Scientist: The target is an SRPBCC domain-containing protein from Cyanobacteriota: MTLRQKLSLLSGWSTEILIDAPQQLVWERITDFERYSEWNPFMLEAHAQFKVGSTIRFLEDLKQFGQHWLTAKFLAIAPPNEFIWQGHVGAPFLFSVRHTFCLETVSDTVTRFIQKHENFGVLVPYLALRGVYLVSYQGYLAYNQALKERCSETDPHLWIDC

The starting design is a 70-residue minibinder: SEREEEFEIFRGILEKAVKYFEENLGTPKNRAMLKDIEDLRSRHKKLGADDPGFDQVLDDLFDFFVKHNN

Backbone model:
Amino acid sequence: MTLRQKLSLLSGWSTEILIDAPQQLVWERITDFERYSEWNPFMLEAHAQFKVGSTIRFLEDLKQFGQHWLTAKFLAIAPPNEFIWQGHVGAPFLFSVRHTFCLETVSDTVTRFIQKHENFGVLVPYLALRGVYLVSYQGYLAYNQALKERCSETDPHLWIDC
Amino acid sequence: SEREEEFEIFRGILEKAVKYFEENLGTPKNRAMLKDIEDLRSRHKKLGADDPGFDQVLDDLFDFFVKHNN
């Protein structure tokens, strides 16, 4: 990983994936935080009160950098489309993260899932240089793939009555 | 070299962190964080980019980050 590549993630990143499921089903999976431990390889556990201004705590697996409990507050919740949280480590001016989860309908059976990660604070360049953001970005990709697989495990007859 | 560039970038990060803490002393936690950051800055100033001790300073800053996680 070159210095330029490490620094390309300074302000944040976005990921997306197409999921073969209706948007409402995908929404139910990403907001069922207590069941993350069943499928999510990046956020190994999560506990939340799903309300603007309320808290989520989650156990994030950063591989060689360890597993860490992080705390954030919900900034916005717009079912079944989007939620946003923001948290910090130490103090907000040291390091803060805003994480956006967004869904877009592509068809009745296909949903686009978008995650956005935004970094703020004086230690942002340090974490970039250490490669923490590369590992975190790879965690987002793993989240995406696991969600896709989780949604494909749902019995299709539960979606419709035909 | 990339190693020398990283060394200089890291020096700047530590100086900015010290400045922010010096301007934001309001709690015992922030004062303890400033003390930890000042120690890392002092150790970094005694090193060169190719010194194995630089890797230890980088590791210790990550431990600082974990130590002060909410």
């Amino acid at each position: 990983m070159t210095l330029r590549q490490k620094l390309s993630l300074l302000s944040g990143w976005s990921t997306e994936i197409l999921i073969d499921a209706p948007q409402q089903l995908v929404w139910e999976r990403i907001t069922d935080f207590e069941r993350y431990s069943e499928w999510n390889p990046f956020m190994l556990e999560a506990h939340a009160q799903f309300k603007v201004g309320s808290t989520i705590r989650f156990l994030e697996d950063l591989k060689q950098f360890g597993q860490h409990w992080l705390t954030a507050k919900f900034l916005a919740i717009a079912p079944p489309n989007e939620f946003i949280w923001q948290g910090h480590v130490g103090a907000p001016f040291l390091f803060s993260v805003r994480h956006t989860f967004c869904l877009e309908t592509v068809s009745d059976t296909v949903t686009r899932f978008i995650q956005k990660h935004e970094n703020f604070g004086v230690l942002v360049p340090y974490l970039a240089l250490r490669g923490v953001y590369l590992v975190s970005y790879q965690g987002y990709l793993a989240y995406n793939q696991a969600l896709k697989e989780r949604c494909s495990e749902t019995d299709p007859h539960l979606w419709i009555d035909c | 070299s990339e190693r020398e560039e990283e060394f200089e970038i890291f020096r700047g990060i530590l100086e900015k962190a010290v400045k922010y803490f010096e301007e934001n002393l309001g709690t015992p936690k922030n004062r303890a964080m400033l003390k930890d950051i000042e120690d890392l800055r002092s150790r970094h100033k005694k090193l060169g980019a190719d010194d194995p001790g630089f890797d230890q300073v980088l590791d210790d800053l990550f431990d600082f980050f974990v130590k002060h996680n909410n």

What does the site look like?

Colleague: It is largely hydrophobic. Binder helices 1 and 3 meet the target's stretch from V122 to R130, surrounding its Y126. Nearby, all three helices reach a target loop bearing V89, G90, F93 and L94, while the start of helix 1 rests on target L3. These structures and all the binding changes are computed predictions, not measurements. Each variant is compared with its parent, the best design so far.

Scientist: How does H68→F affect the thermodynamic favourability of binding?

Colleague: It is predicted to go down, so the parent stays. Binder H68 makes a backbone-to-backbone hydrogen bond with target G90, and phenylalanine keeps it. The contacts don't explain the loss.

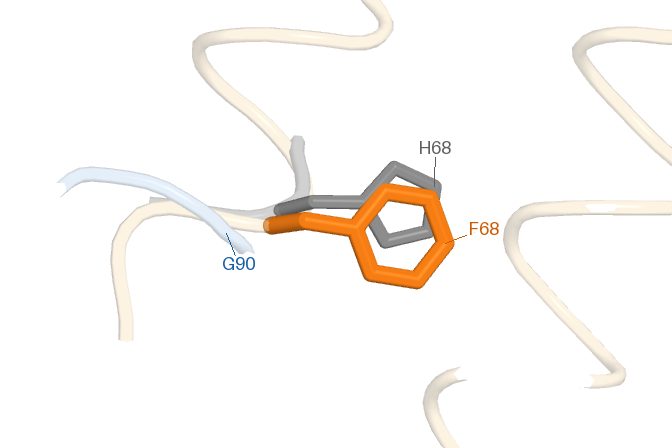
H68→F beside target G90, with the old side chain gray, the new one orange and target residues blue. In every panel, a dashed line is a polar contact in that particular model; the discussion ignores those that don't recur across predictions.

Scientist: Does F64→Y push affinity up or down?

Colleague: Far down, in the prediction. Binder F64, on helix 3, rests against target L94, but the tyrosine variant has no reliable bound arrangement. The added hydroxyl may be costly in a hydrophobic spot that offers it no hydrogen-bond partner.

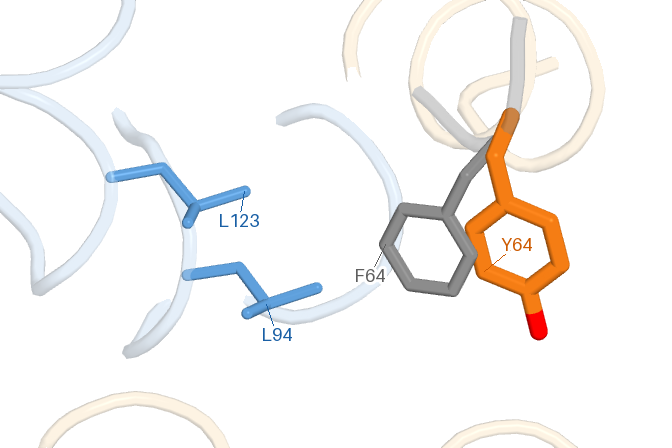
F64→Y laid onto the parent's pose, with target L94 and L123.

Scientist: Is the variant with M33→F and F64→L a stronger binder than the parent?

Colleague: No, it is predicted to be much weaker. In the parent, M33 on helix 2 touches target G90, and F64 touches target L94. The variant can't be placed with confidence. A rigid ring at 33 might crowd the loop, or leucine at 64 might leave a gap, but their effects can't be separated.

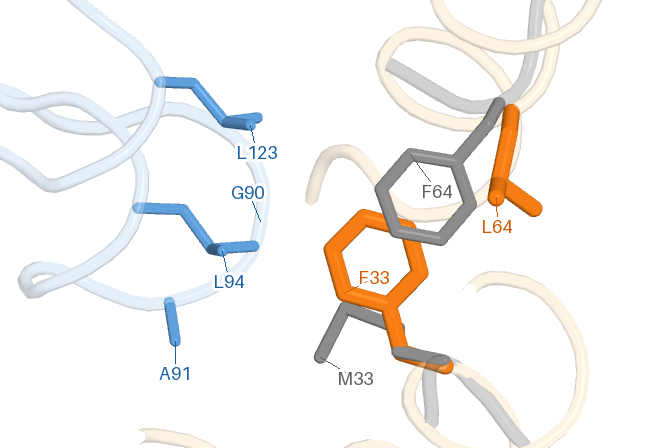
M33→F and F64→L, with target G90, A91, L94 and L123.

Scientist: Can I order L58→Y without worrying about losing binding?

Colleague: Yes, binding is expected to improve, and this becomes the parent. Binder L58, on helix 3, lies against target Y126 and R130, and its backbone hydrogen-bonds to Y126. Tyrosine keeps all that and adds hydrogen bonds, including to the backbone of target L129 and R130. These plausibly outweigh binder E6 losing its packing against target L3.

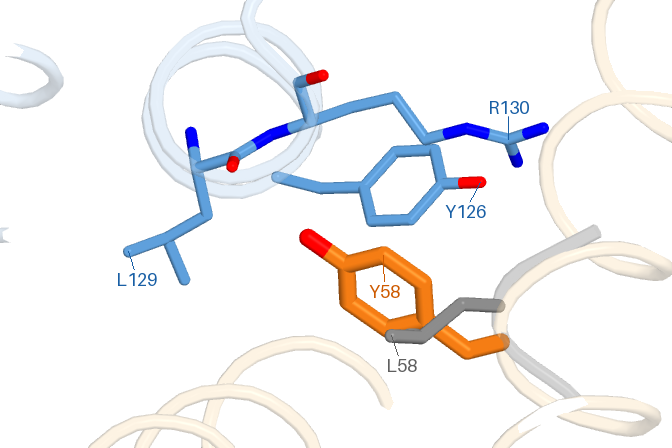
L58→Y, with target Y126, L129 and R130.

Scientist: Good or bad for binding: F10→W with I13→V?

Colleague: Very bad, as modelled. On the parent's helix 1, F10 contacts target Y126, and I13 contacts target P125 and Y126. With both mutations, no dependable complex emerges. Tryptophan may be too bulky beside Y126, though this pair doesn't isolate it.

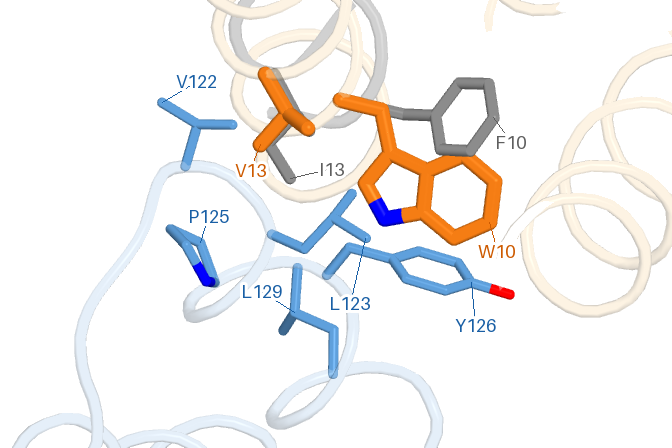
F10→W and I13→V, with target V122, L123, P125, Y126 and L129.

Scientist: What does F10→Y do to the favourability of binding?

Colleague: It drops sharply in the prediction. The new ring still meets target Y126, but binder F62 loses target L127, and binder F65 loses target L123. Accommodating a hydroxyl on helix 1 may disturb how helix 3 sits.

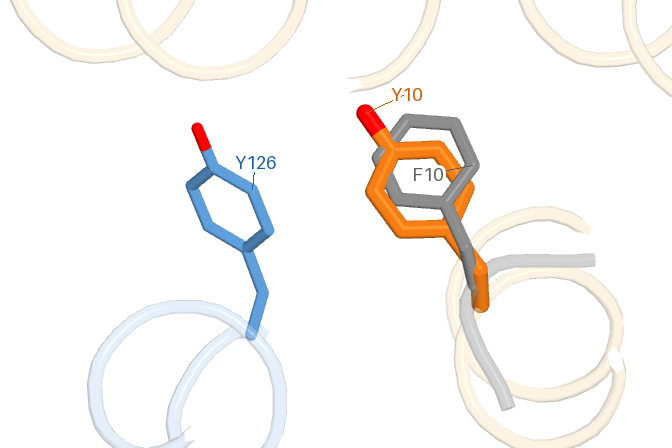
F10→Y, with target Y126.

Scientist: In your opinion, does E2→L move affinity up or down?

Colleague: Neither direction, it seems from the prediction, so the parent stays. Binder E2 touches target T2 and L3 and hydrogen-bonds to the L3 backbone. Leucine makes no lasting contact, which suggests that those interactions at the tip of helix 1 contribute little.

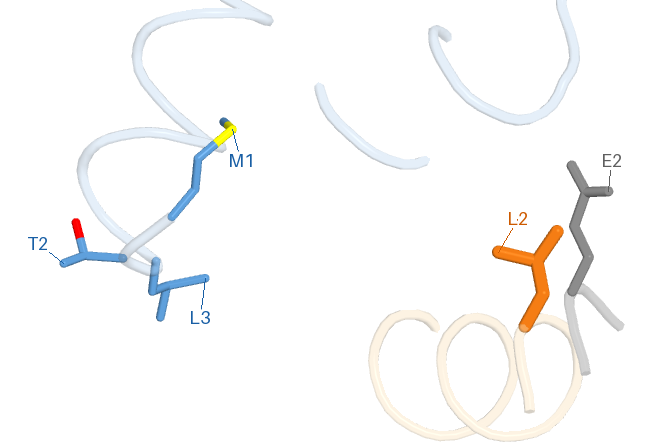
E2→L, with target M1, T2 and L3.

Scientist: Does combining E2→D, L61→I and F64→Y give a stronger binder than the parent?

Colleague: No, a far weaker one is predicted. The parent's E2 meets target T2 and L3, its L61 meets target L123 and Y126, and its F64 meets target L94. The variant's placement is uncertain. F64→Y was damaging alone and could suffice here, so we learn little about the other two.

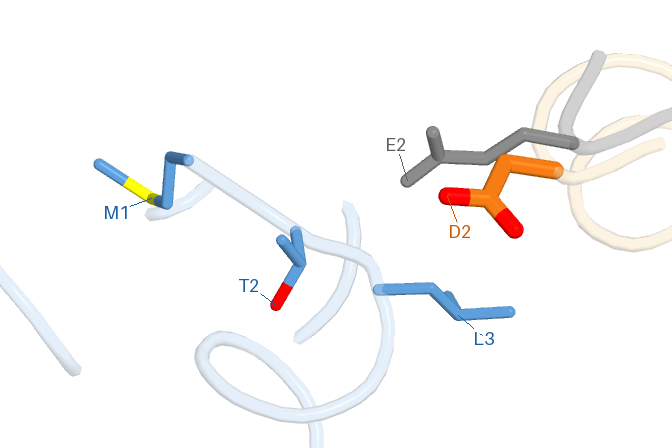
E2→D, with target M1, T2 and L3.

Scientist: Can I order N30→L with L61→S and expect to keep binding?

Colleague: No, predicted binding falls steeply, with no trustworthy bound structure. Binder N30, on helix 2, only grazes target A91 and F93, whereas binder L61 sits against target L123 and Y126. A small, polar serine would probably give up that hydrophobic packing, although N30→L may contribute too.

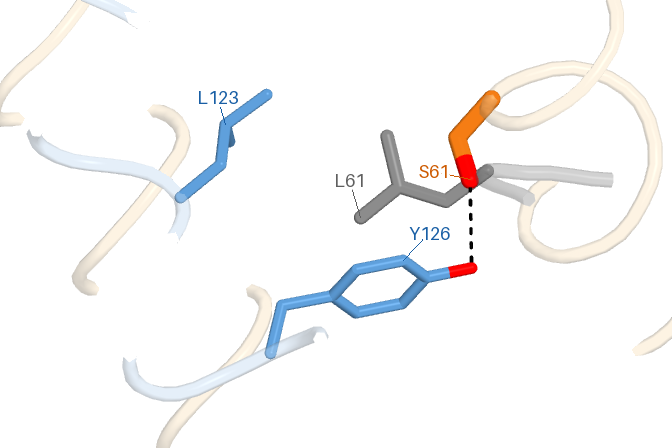
L61→S, with target L123 and Y126.

Scientist: Is Y20→A good or bad for binding?

Colleague: Good, by the prediction, and it is carried forward. Binder Y20, on helix 1, contacts target F93 and V122, and alanine keeps only F93. Elsewhere, binder I13 and F64 gain target L123, and binder F65 gains target Y126. Binder K29, L61 and V66 lose target G90, L123 and H68, respectively. Removing the large ring may let the helices settle more favourably.

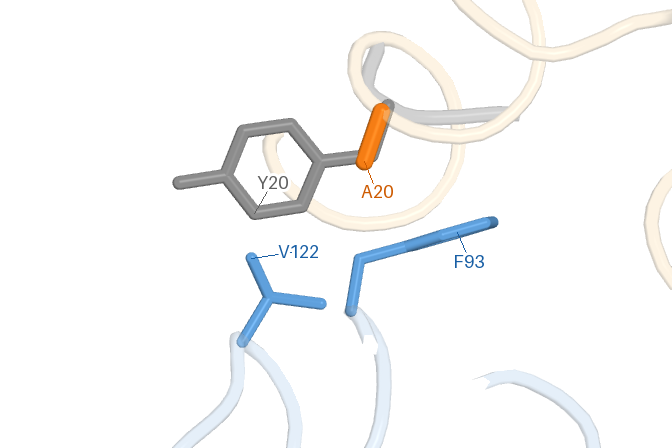
Y20→A, with target F93 and V122.

Scientist: How is the favourability of binding affected by N30→I?

Colleague: It is essentially unaffected in the model, so N30 stays. Isoleucine rests against target F93, which asparagine only brushed, and binder A20 gains target V122. However, binder I13 loses target L123 and binder K16 loses V122, so the changes may cancel.

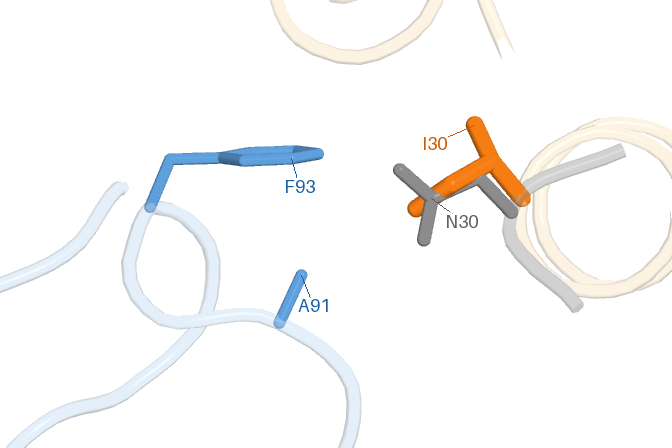
N30→I, with target A91 and F93.

Scientist: Do E5→L and F62→I together push affinity up or down?

Colleague: Neither way, as computed, and the parent stays. Binder position 5 hardly reaches target L3 with either residue. At binder position 62, isoleucine gives up target F65, L127 and V132 but keeps the packing and backbone hydrogen bond with target Y126. The ring's wider reach appears dispensable in this pairing.

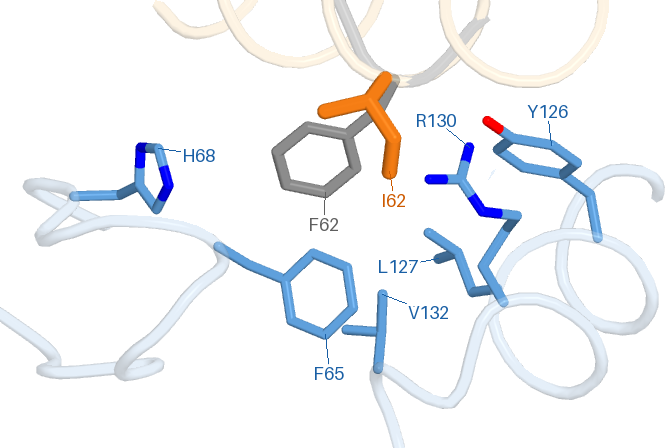
F62→I, with target F65, H68, Y126, L127, R130 and V132.

Scientist: Is the variant with E5→D, Y58→M and D59→G stronger than the parent?

Colleague: No, it is predicted to be about equivalent, and isn't kept. Binder position 5 remains marginal. Methionine at 58 loses the hydrogen bonds to the target's backbone but lies against target Y126, L129 and R130. Glycine removes binder D59's salt bridge with R130. New packing, including binder E6 against target L3 and L129, may offset the lost polar contacts.

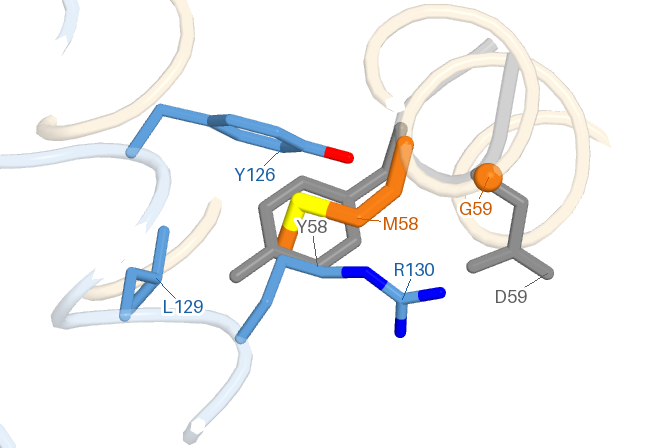
Y58→M and D59→G, with target Y126, L129 and R130.

Scientist: Can I order I13→V with F65→L without risking binding?

Colleague: Yes, predicted binding improves, making this the parent. Binder V13 keeps isoleucine's contacts with target L123, P125 and Y126. Binder L65 keeps target V89, L123 and L127 but lets go of F95 and Y126. Binder E6, K29 and L61 pick up contacts, while binder F62 sheds some. Smaller hydrophobic side chains may fit better here, though neither mutation can take sole credit.

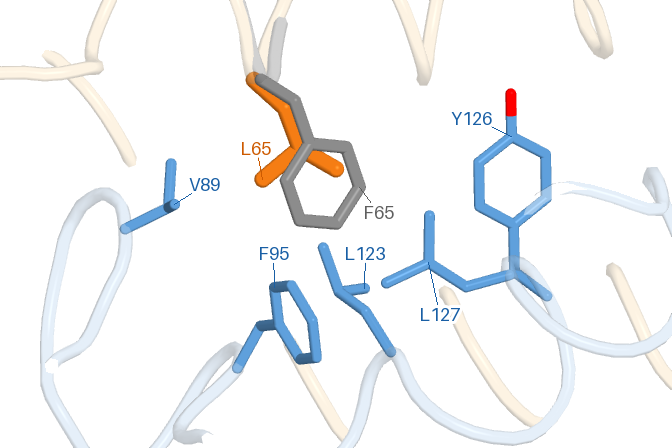
Binder F65→L, with target V89, F95, L123, Y126 and L127.

Scientist: Good or bad for binding: F10→V, F21→L and Y58→L?

Colleague: Good, according to the prediction, and all three are carried forward. Binder V10 only skims target Y126 and L129, binder L21 keeps target F93 but loses L94, and leucine at 58 surrenders tyrosine's extra hydrogen bonds. Meanwhile, binder E6, I9 and M33 gain target L3, P125 and L94, respectively, though binder L61 loses target L123. The mutated residues' own contacts don't explain the gain; less bulk may let other residues approach.

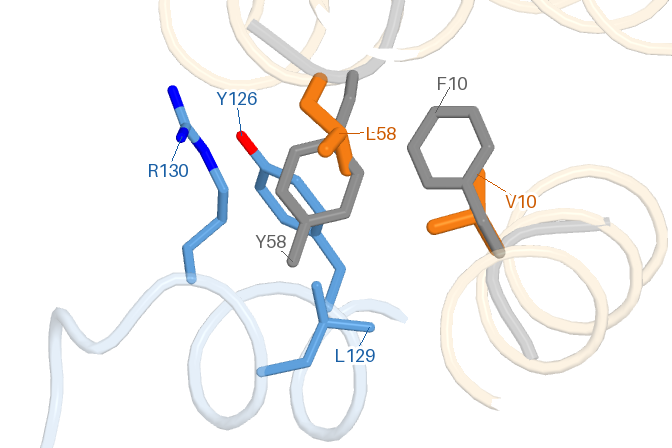
Y58→L and F10→V, with target Y126, L129 and R130.

Scientist: How do E2→Y, A17→W and D59→W affect the favourability of binding?

Colleague: It is predicted to fall a long way, and no convincing complex forms. In the parent, E2 holds target L3, D59 pairs with target R130, and A17 just reaches target L94, V122 and L123. Tryptophan may not fit the space around that helix 1 alanine, but any of the three could contribute.

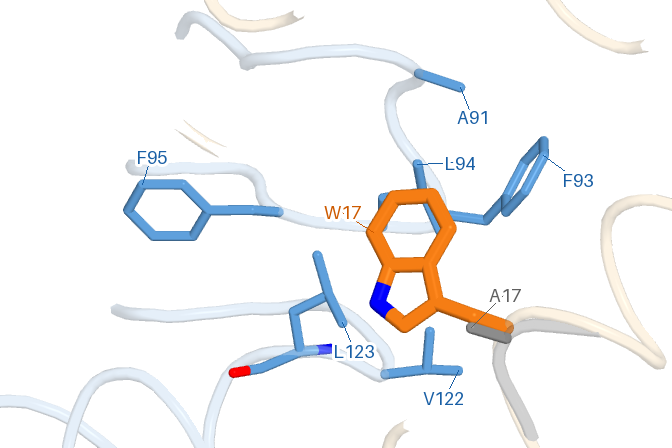
A17→W laid onto the parent's pose, with target A91, F93, L94, F95, V122 and L123.

Scientist: Would you say L58→E sends affinity up or down?

Colleague: Neither, going by the prediction, so leucine stays. Glutamate loses the packing against target Y126, but remains against target R130, and its backbone now hydrogen-bonds to both. A negative charge near that arginine may compensate.

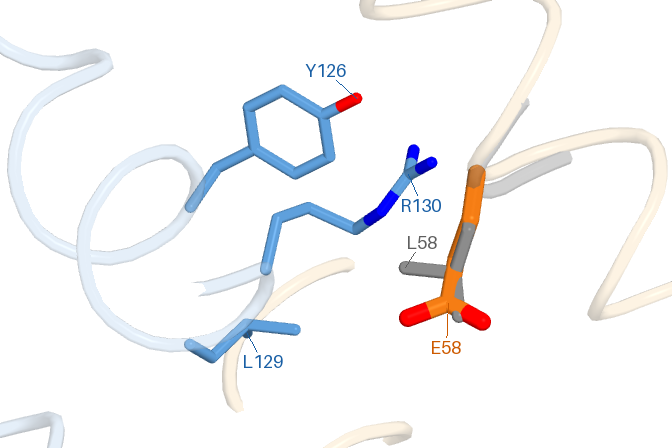
L58→E, with target Y126, L129 and R130.

Scientist: Which design comes out best overall?

Colleague: The one that differs from the start by F10→V, I13→V, Y20→A, F21→L and F65→L, with position 58 back at leucine. It is predicted to bind far better than the start, and its interface is modelled with confidence.

Its sequence is: SEREEEFEIVRGVLEKAVKALEENLGTPKNRAMLKDIEDLRSRHKKLGADDPGFDQVLDDLFDFLVKHNN

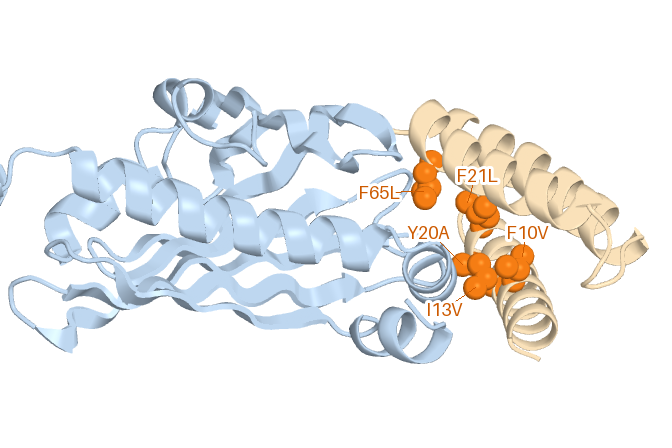
The whole final complex, with the target pale blue, the binder pale orange and side chains that differ from the start as orange spheres.

Scientist: So what does this target want from a binder?

Colleague: The predictions favour compact hydrophobic side chains. Binder I9, V13, L58, L61 and L65 cover the target helix around Y126, while binder A20, L21, M33 and F64 meet the loop around target F93 and L94. Every lasting mutation makes a side chain smaller, and four remove an aromatic ring, although only Y20→A shows its benefit in isolation.

Polar contacts accompany that packing. The binder's backbone at 58 and 62 hydrogen-bonds to target Y126, and at 68 to target G90, where histidine is preferred to phenylalanine. Binder D59 pairs with target R130, though one combination loses that bridge at no clear cost. Position 58 accepts varied chemistry, with tyrosine helping in the starting background, and positions 2, 5, 30 and 62 show some latitude.

The predictions also favour keeping binder F64, and more tentatively L61, M33 and a small residue at 17. They argue most clearly against tyrosine at 10 or 64 and, on the evidence of combined mutations only, against tryptophan at 10 or 17.